Fitting a nanobody to a YCII-related domain

This site poses a mixed chemical problem. The target, a YCII-related domain-containing protein from Streptosporangiaceae, presents loops and helical turns rich in aspartate beside strands lined with glycines and nonpolar side chains. A binder must accommodate both charged and oily surfaces.

Target sequence: MRYLVSVIDDKSNPGSTDRQPAISAFNERLIAEGYWVFAGGLADTDAATVIDNRGEQAVFSDGPFVESKEYLAGVWVWEAPDLDVALKLAAEASKVCDRKIEVRPFQ

Starting nanobody: EVQLVESGGGLVQAGGSLGLSCSASGLDFSTKDMGWYRQAPGKQREFVARISIRGRASYADTVKGRFTISRDNAKNTVYLQMNSLKPEDTAVYYCSSDSRIFHNYWGQGTLVTVSS

Co-folded model of the target and the binder:
Amino acid sequence: MRYLVSVIDDKSNPGSTDRQPAISAFNERLIAEGYWVFAGGLADTDAATVIDNRGEQAVFSDGPFVESKEYLAGVWVWEAPDLDVALKLAAEASKVCDRKIEVRPFQ
Amino acid sequence: EVQLVESGGGLVQAGGSLGLSCSASGLDFSTKDMGWYRQAPGKQREFVARISIRGRASYADTVKGRFTISRDNAKNTVYLQMNSLKPEDTAVYYCSSDSRIFHNYWGQGTLVTVSS
Repeated sequence: MRYLVSVIDDKSNPGSTDRQPAISAFNERLIAEGYWVFAGGLADTDAATVIDNRGEQAVFSDGPFVESKEYLAGVWVWEAPDLDVALKLAAEASKVCDRKIEVRPFQ
Repeated sequence: EVQLVESGGGLVQAGGSLGLSCSASGLDFSTKDMGWYRQAPGKQREFVARISIRGRASYADTVKGRFTISRDNAKNTVYLQMNSLKPEDTAVYYCSSDSRIFHNYWGQGTLVTVSS
């Protein structure tokens, strides 16, 4: 099964240390164990555009679809046998990234 | 090949000011969030400042009000203006293409020494 694994950051606390070596080691383990499908970092939310073309005319709005102090900083997609495995890996990912992690199964 | 080249480091007295710059090549600069990190001897590299592609800046608590990050997309350059410098600011300063979570590109660093 596939899971969207989102790394959550906070605008009021943009981080204090370089986590990249620990995250790189974790990704290498995910690849070696067959869990890693995709990973990508996201630009700041001020680069977001919302498009709504459900009506007569398209509406393009700057910014995220909702204002929040917490936002997605990056995402993984994992292939794991079940949710219990995904949640155990996400607990490790939360320590590795020093950030909140959200796990959401694909349908 | 991506290259980030820092300049402007040096020796400065406490309370003084110093301006750093970082020239970027081999990447689409205007589409990258950019940042500064620093590393003191025996410490982990730590976040200093970030500037988004639309110019929104954020700072570590330890430098807020003293440091200013800016960017010039026409010159592919990011800047760090450092004012009211303290001995604790002594470090090698690194420019980065800051994705904070995944792949960053890093410069070679420029040394800043703040004497008391």

All structures and binding verdicts here come from computation, not measurement. Each mutant carries swaps in the nanobody and is compared with the parent sequence, the best design so far. Residues are numbered sequentially along each chain, without an antibody numbering scheme.

1. Problem: In CDR1, Asp33 hydrogen-bonds to the backbone of the target's Asp44. Is methionine in place of Asp33 worth synthesizing for tighter binding?

Solution: No, it is predicted to bind worse, and no reliable pose emerges. Methionine lacks the carboxylate oxygens that probably anchor this loop.

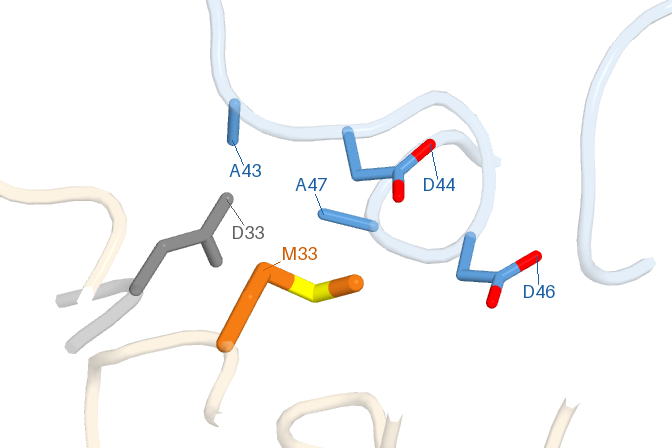
Methionine in place of Asp33 near the target's Ala43, Asp44 and Asp46, with the old side chain gray, the new one orange and target residues blue. Dashes in these pictures mark polar contacts in a single prediction; the text goes by what most predictions agree on, which may be fewer bonds.

2. Problem: Arg50 in CDR2 grazes the target's Pro14, and Asn104 in CDR3 rests against its Gln20. Could lysine in place of Arg50, with glycine in place of Asn104, boost binding?

Solution: No, predicted binding stays about level, so the parent sequence stands. Lys50 forms a salt bridge with the target's Asp44, while Gly104 has no lasting contact. The binder's Arg54 gains a hydrogen bond to the target's Thr49, and its Arg100 loses one to Tyr71. Gains and losses may cancel.

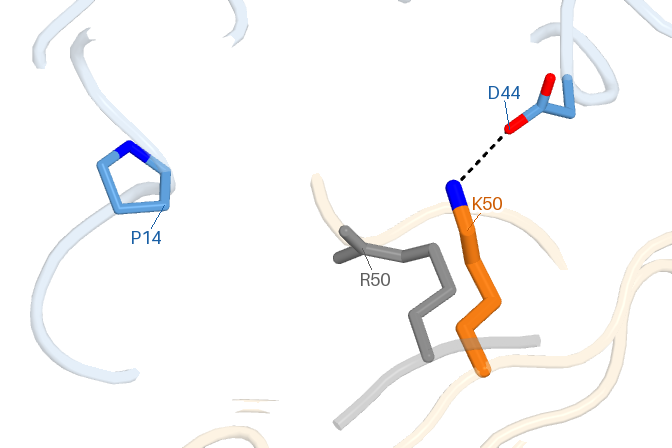
Lysine in place of Arg50, with the target's Pro14 and Asp44.

3. Problem: Asp33 bonds to the target's Asp44 backbone, while Ser52 in CDR2 lies against that residue and hydrogen-bonds to the target's Asp46. Could glutamate in place of Asp33, with arginine in place of Ser52, cost some grip?

Solution: Yes, the predicted grip loosens, and the binder's placement becomes uncertain. Both swaps lengthen short polar side chains and may crowd the target, though either could be responsible.

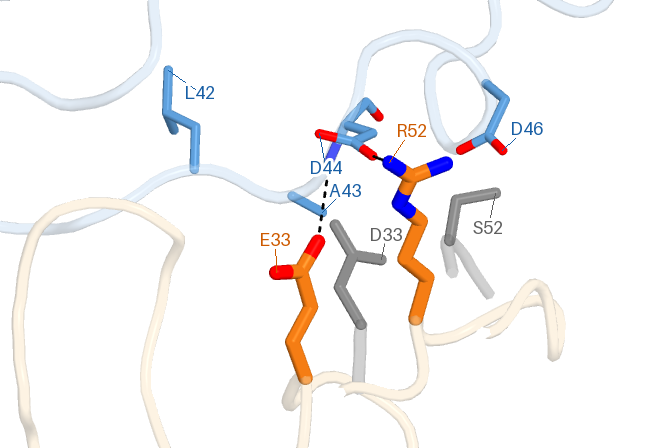
Glutamate in place of Asp33 and arginine in place of Ser52, near the target's Asp44 and Asp46.

4. Problem: Arg54 in CDR2 touches the target's Asp46 and Ala47, bonds to the Asp46 backbone and forms a salt bridge with Asp62. Ile101 in CDR3 contacts the target's Val7 and Ala73. Does serine in place of Arg54, with valine in place of Ile101, gain or lose affinity?

Solution: It loses predicted affinity and yields no dependable pose. Serine lacks arginine's reach and charge, a plausible cause, but the two swaps are not separated here.

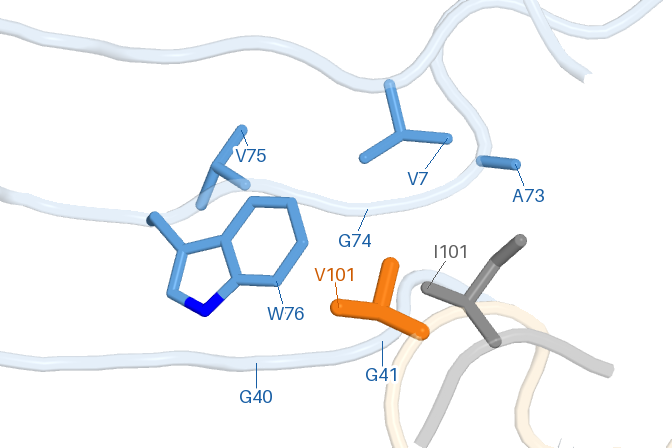
Valine in place of Ile101, near the target's Val7, Ala73 and Trp76.

5. Problem: Arg56 in CDR2 pairs with the target's Asp44, close to the like-charged Lys11. Phe102 in CDR3 covers the target's Ile23, Ala39, Gly40, Gly41, Gly74 and Trp76, and makes a backbone hydrogen bond with Gln20. Is lysine in place of Arg56, with asparagine in place of Phe102, worth making?

Solution: Probably not; predicted binding looks about unchanged, and the parent sequence stays. Lys56 preserves arginine's contacts, while Asn102 keeps only the backbone bond. The binder's Arg100 trades its hydrogen bond to the target's Tyr71 for one to the Leu42 backbone. The contacts do not explain why so much packing is lost so cheaply.

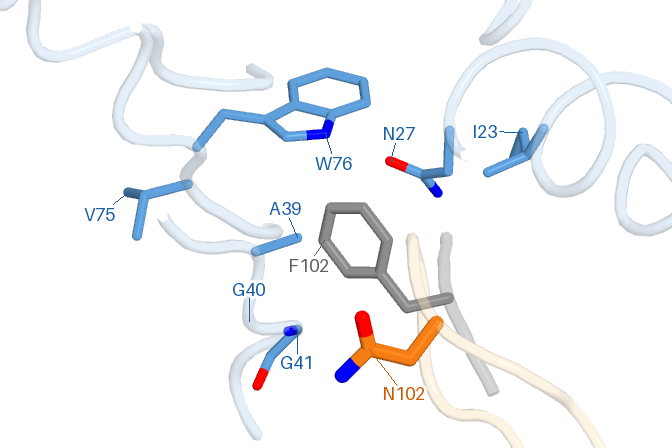
Asparagine in place of Phe102, near the target's Ile23, Ala39 and Trp76.

6. Problem: Arg54 lies between the target's Asp46 and Asp62, bonding to both. Could glutamate in place of Arg54 strengthen binding?

Solution: No, it likely reduces binding, and no convincing complex is predicted. This lone charge reversal presumably replaces attraction to the aspartates with repulsion.

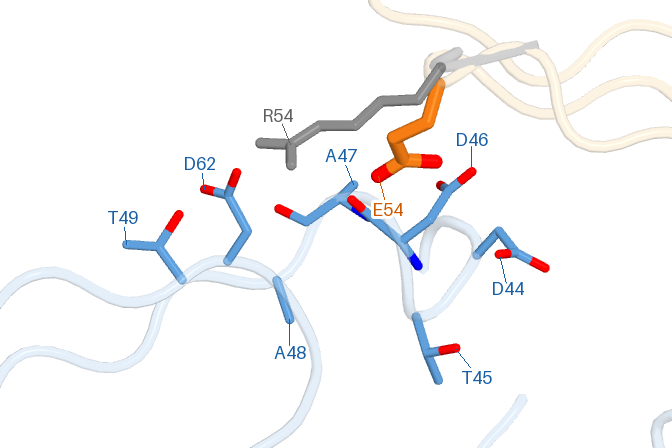
Glutamate in place of Arg54, overlaid on the parent's pose near the target's Asp46 and Asp62.

7. Problem: Arg50 only brushes the target's Pro14, whereas Arg54 engages its Asp46, Ala47 and Asp62. Could glycine in place of Arg50, with serine in place of Arg54, weaken the hold?

Solution: Yes, the modelled hold weakens, with no trustworthy pose. Two positive charges disappear opposite an acidic surface. Every mutant lacking Arg54 has fared worse, which points to that swap without clearing the glycine.

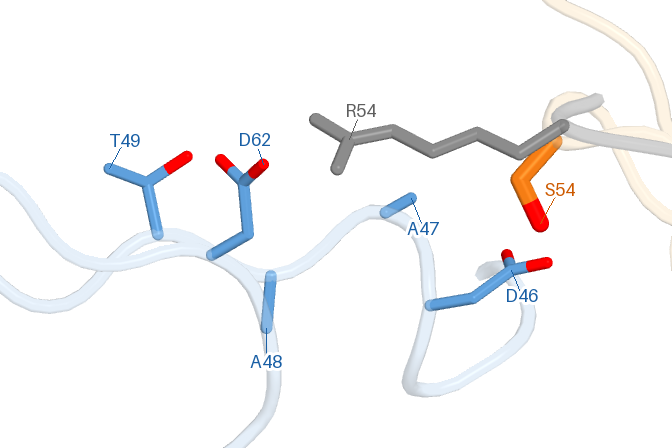
Serine in place of Arg54, overlaid on the parent's pose near the target's Asp46, Ala47 and Asp62.

8. Problem: Lys32 in CDR1 has no stable target contact, and Asn104 touches the target's Gln20. Does arginine in place of Lys32, with tryptophan in place of Asn104, gain or lose affinity?

Solution: It gains predicted affinity, and both swaps enter the parent sequence. Neither new residue touches the target consistently, and the binder's Arg54 stops packing against the target's Ala47. The contacts leave this gain unexplained.

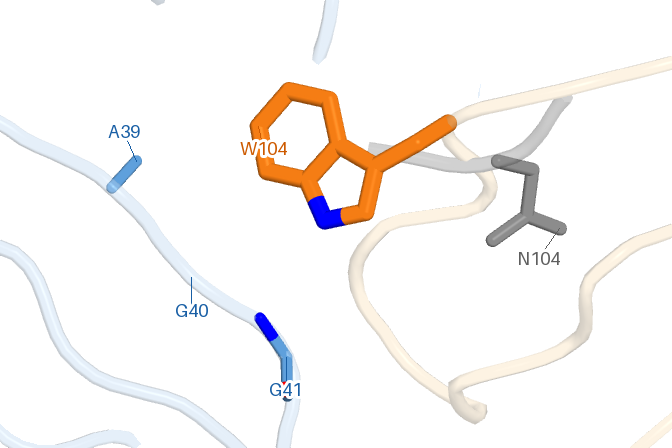
Tryptophan in place of Asn104, with the old binder overlaid on the new pose, near the target's Ala39, Gly40 and Gly41.

9. Problem: Ser52 contacts the target's Asp44 and Asp46, and Arg100 in CDR3 now forms a salt bridge with that same Asp44. Is asparagine in place of Ser52, with glutamine in place of Arg100, worth synthesizing?

Solution: No, it is predicted to bind far worse, without a credible pose. Neutral glutamine cannot form the salt bridge, and asparagine may be too large for serine's spot; their shares are unknown.

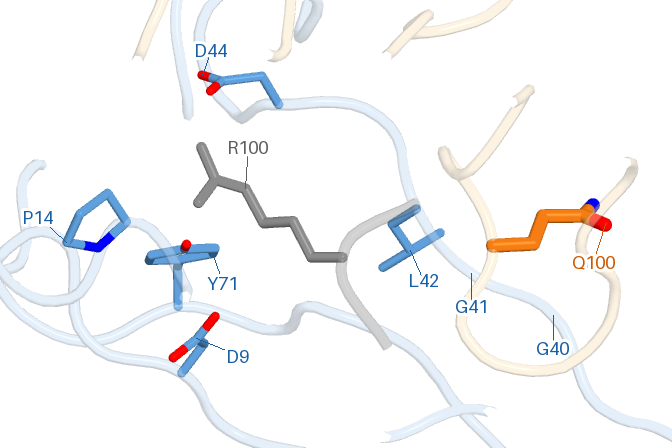
Glutamine in place of Arg100, overlaid on the parent's pose near the target's Asp9, Asp44 and Tyr71.

10. Problem: Arg50 now hydrogen-bonds to the backbone of the target's Pro14, while His103 in CDR3 has no regular partner. Could valine in place of Arg50, with tyrosine in place of His103, boost binding?

Solution: No, predicted binding falls sharply, and the pose becomes unreliable. Valine lacks the long, positive, hydrogen-bonding side chain that arginine and lysine share, although tyrosine's bulk may also matter.

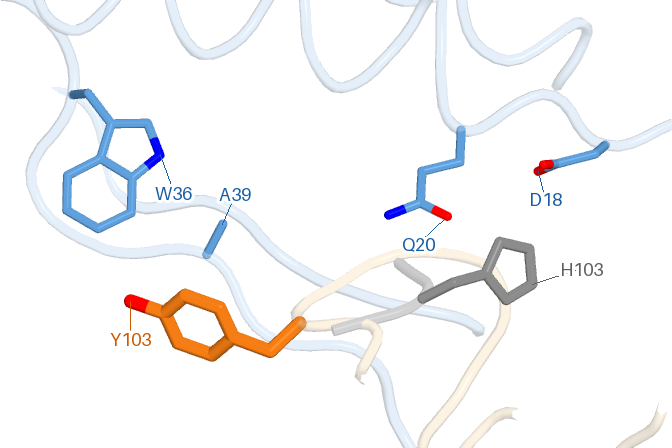
Tyrosine in place of His103, overlaid on the parent's pose near the target's Asp18, Gln20 and Trp36.

11. Problem: Ser52 bonds to the target's Asp46, and Ile53 in CDR2 leans on its Ala47. Could glutamate in place of Ser52, with tryptophan in place of Ile53, cost some grip?

Solution: Yes, the predicted grip loosens greatly, leaving no clear placement. Glutamate brings negative charge toward two aspartates, and tryptophan adds bulk. All three replacements of Ser52 are larger and belong to weaker pairs, suggesting limited room.

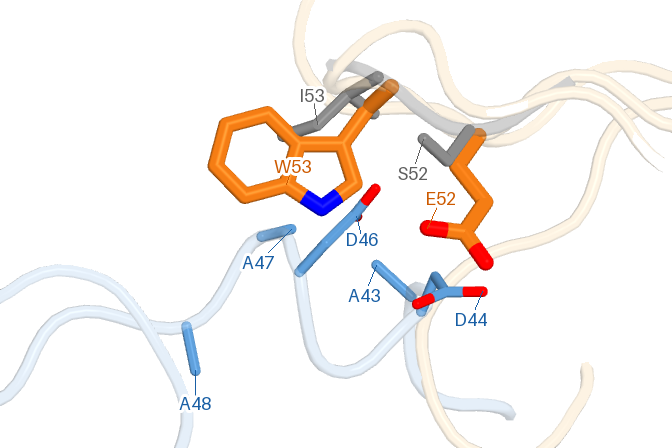
Glutamate in place of Ser52 and tryptophan in place of Ile53, overlaid on the parent's pose near the target's Asp44, Asp46 and Ala47.

12. Problem: Ser99 in CDR3 lightly touches the target's Gly41, Leu42 and Ala73. Does arginine in place of Ser99 gain or lose affinity?

Solution: It loses predicted affinity, and its pose is uncertain. This position faces uncharged residues, where arginine probably finds neither room nor a partner.

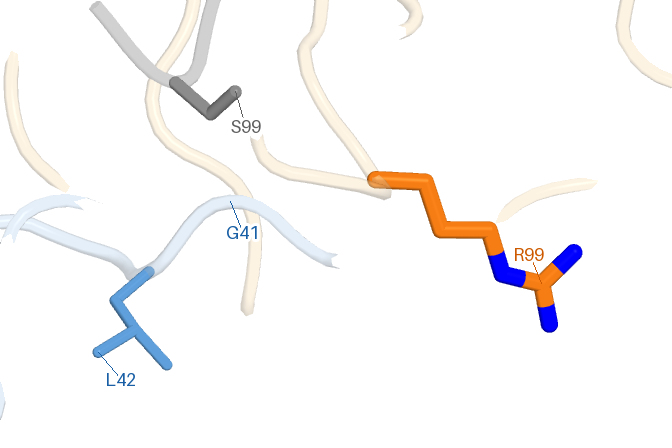
Arginine in place of Ser99, overlaid on the parent's pose near the target's Gly41 and Leu42.

13. Problem: Asp33 still bonds to the target's Asp44 backbone, and His103 has no firm contact. Is lysine in place of Asp33, with glutamine in place of His103, worth making?

Solution: No, it is expected to bind much worse, and no dependable complex appears. Despite the acidic surroundings, lysine cannot accept a backbone hydrogen bond as aspartate can. That is a likely cause, though glutamine is not tested alone.

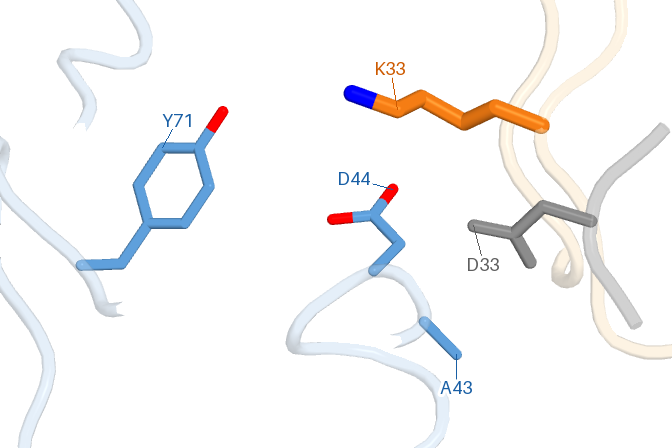
Lysine in place of Asp33, near the target's Ala43, Asp44 and Tyr71.

14. Problem: Asp33 meets the target's Asp44 backbone, and Tyr59 in CDR2 skims its Pro14. Could tyrosine in place of Asp33, with valine in place of Tyr59, improve binding?

Solution: No, predicted binding drops steeply, with no convincing pose. Valine may contribute, but methionine, glutamate, lysine and tyrosine at 33 all appear in weaker mutants, suggesting that aspartate's short length matters along with its chemistry.

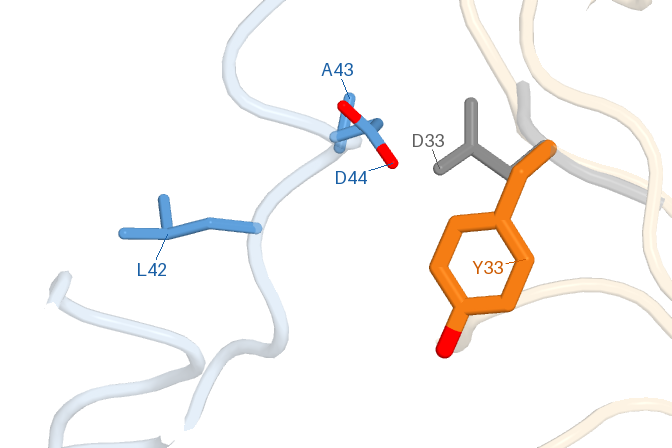
Tyrosine in place of Asp33, overlaid on the parent's pose near the target's Leu42, Ala43 and Asp44.

15. Problem: Phe102 now lies against the target's Ile23, Gly40, Gly41, Gly74 and Trp76. Could histidine in place of Phe102 cost some grip?

Solution: No, the predicted grip tightens, and His102 joins the parent sequence. It sits against the target's Trp36 and Ala39 instead. The binder's Ile101 gains a backbone hydrogen bond with the target's Asn27, Trp104 reaches the target's Ile23, and Arg56 contacts the target's Asp46. The smaller, more polar ring may let CDR3 settle differently, consistent with the earlier tolerance of asparagine.

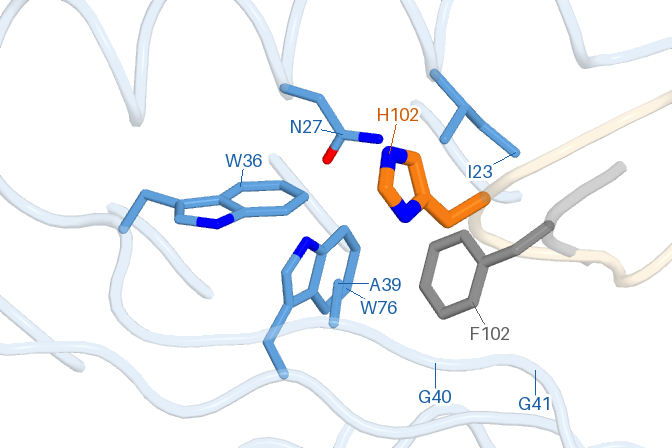
Histidine in place of Phe102, near the target's Ile23, Trp36, Ala39 and Trp76.

16. Problem: Ile101 now contacts the target's Val7, Gly74, Val75 and Trp76 and makes a backbone bond with Asn27, while His103 remains unpartnered. Does valine in place of Ile101, with glutamate in place of His103, gain or lose affinity?

Solution: It gains predicted affinity, and both swaps are kept. Val101 retains those contacts except the one with Val75, and Glu103 makes no steady contact. The contacts neither explain the gain nor show which swap provides it.

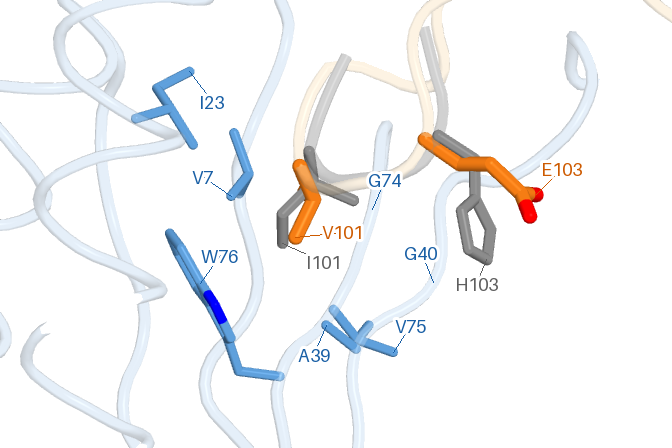
Valine in place of Ile101 and glutamate in place of His103, near the target's Val7, Gly74 and Trp76.

This last mutant is the best overall, carrying Arg32, Val101, His102, Glu103 and Trp104. Its predicted binding is far better than the starting design's, and its modelled interface is moderately confident.

Final nanobody: EVQLVESGGGLVQAGGSLGLSCSASGLDFSTRDMGWYRQAPGKQREFVARISIRGRASYADTVKGRFTISRDNAKNTVYLQMNSLKPEDTAVYYCSSDSRVHEWYWGQGTLVTVSS

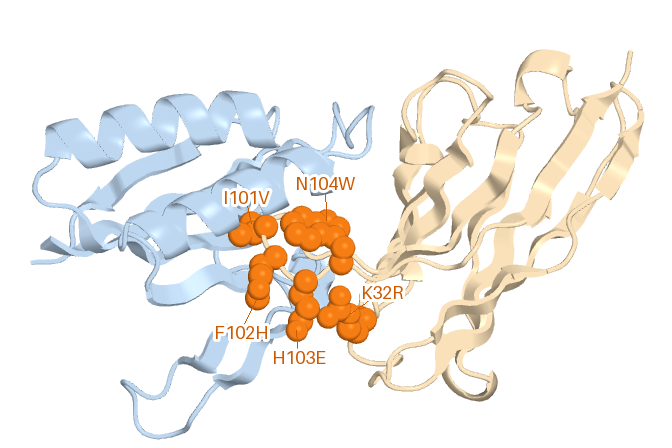
The final complex, with the target pale blue, the binder pale orange and side chains that differ from the start as orange spheres.

What does this target want from a binder? Around its Asp44 and Asp46, the predictions favor the binder's short polar Asp33 and Ser52, flanked by positive Arg54 and Arg56. Lysine appears tolerable at 50 and 56, each tested within a pair. The binder's Arg50 bonds to the target's Pro14 backbone, and its Arg100 pairs with the target's Asp9 in the final model. Framework residues Tyr37, Arg45, Phe47 and Trp106 hold the target's stretch from Pro14 to Gln20, though none is varied.

In CDR3, the predictions favor a small residue at 99, a branched nonpolar one at 101 against the target's Val7 and Trp76, and histidine at 102. Trp104 ends up against the target's Gln20 and Ile23, but like Arg32, Val101 and Glu103, its benefit is never isolated. The predictions argue against replacing Asp33, enlarging Ser52 or Ser99, and removing the positive charge at 50, 54 or 100, with single swaps supporting this only at 33, 54 and 99.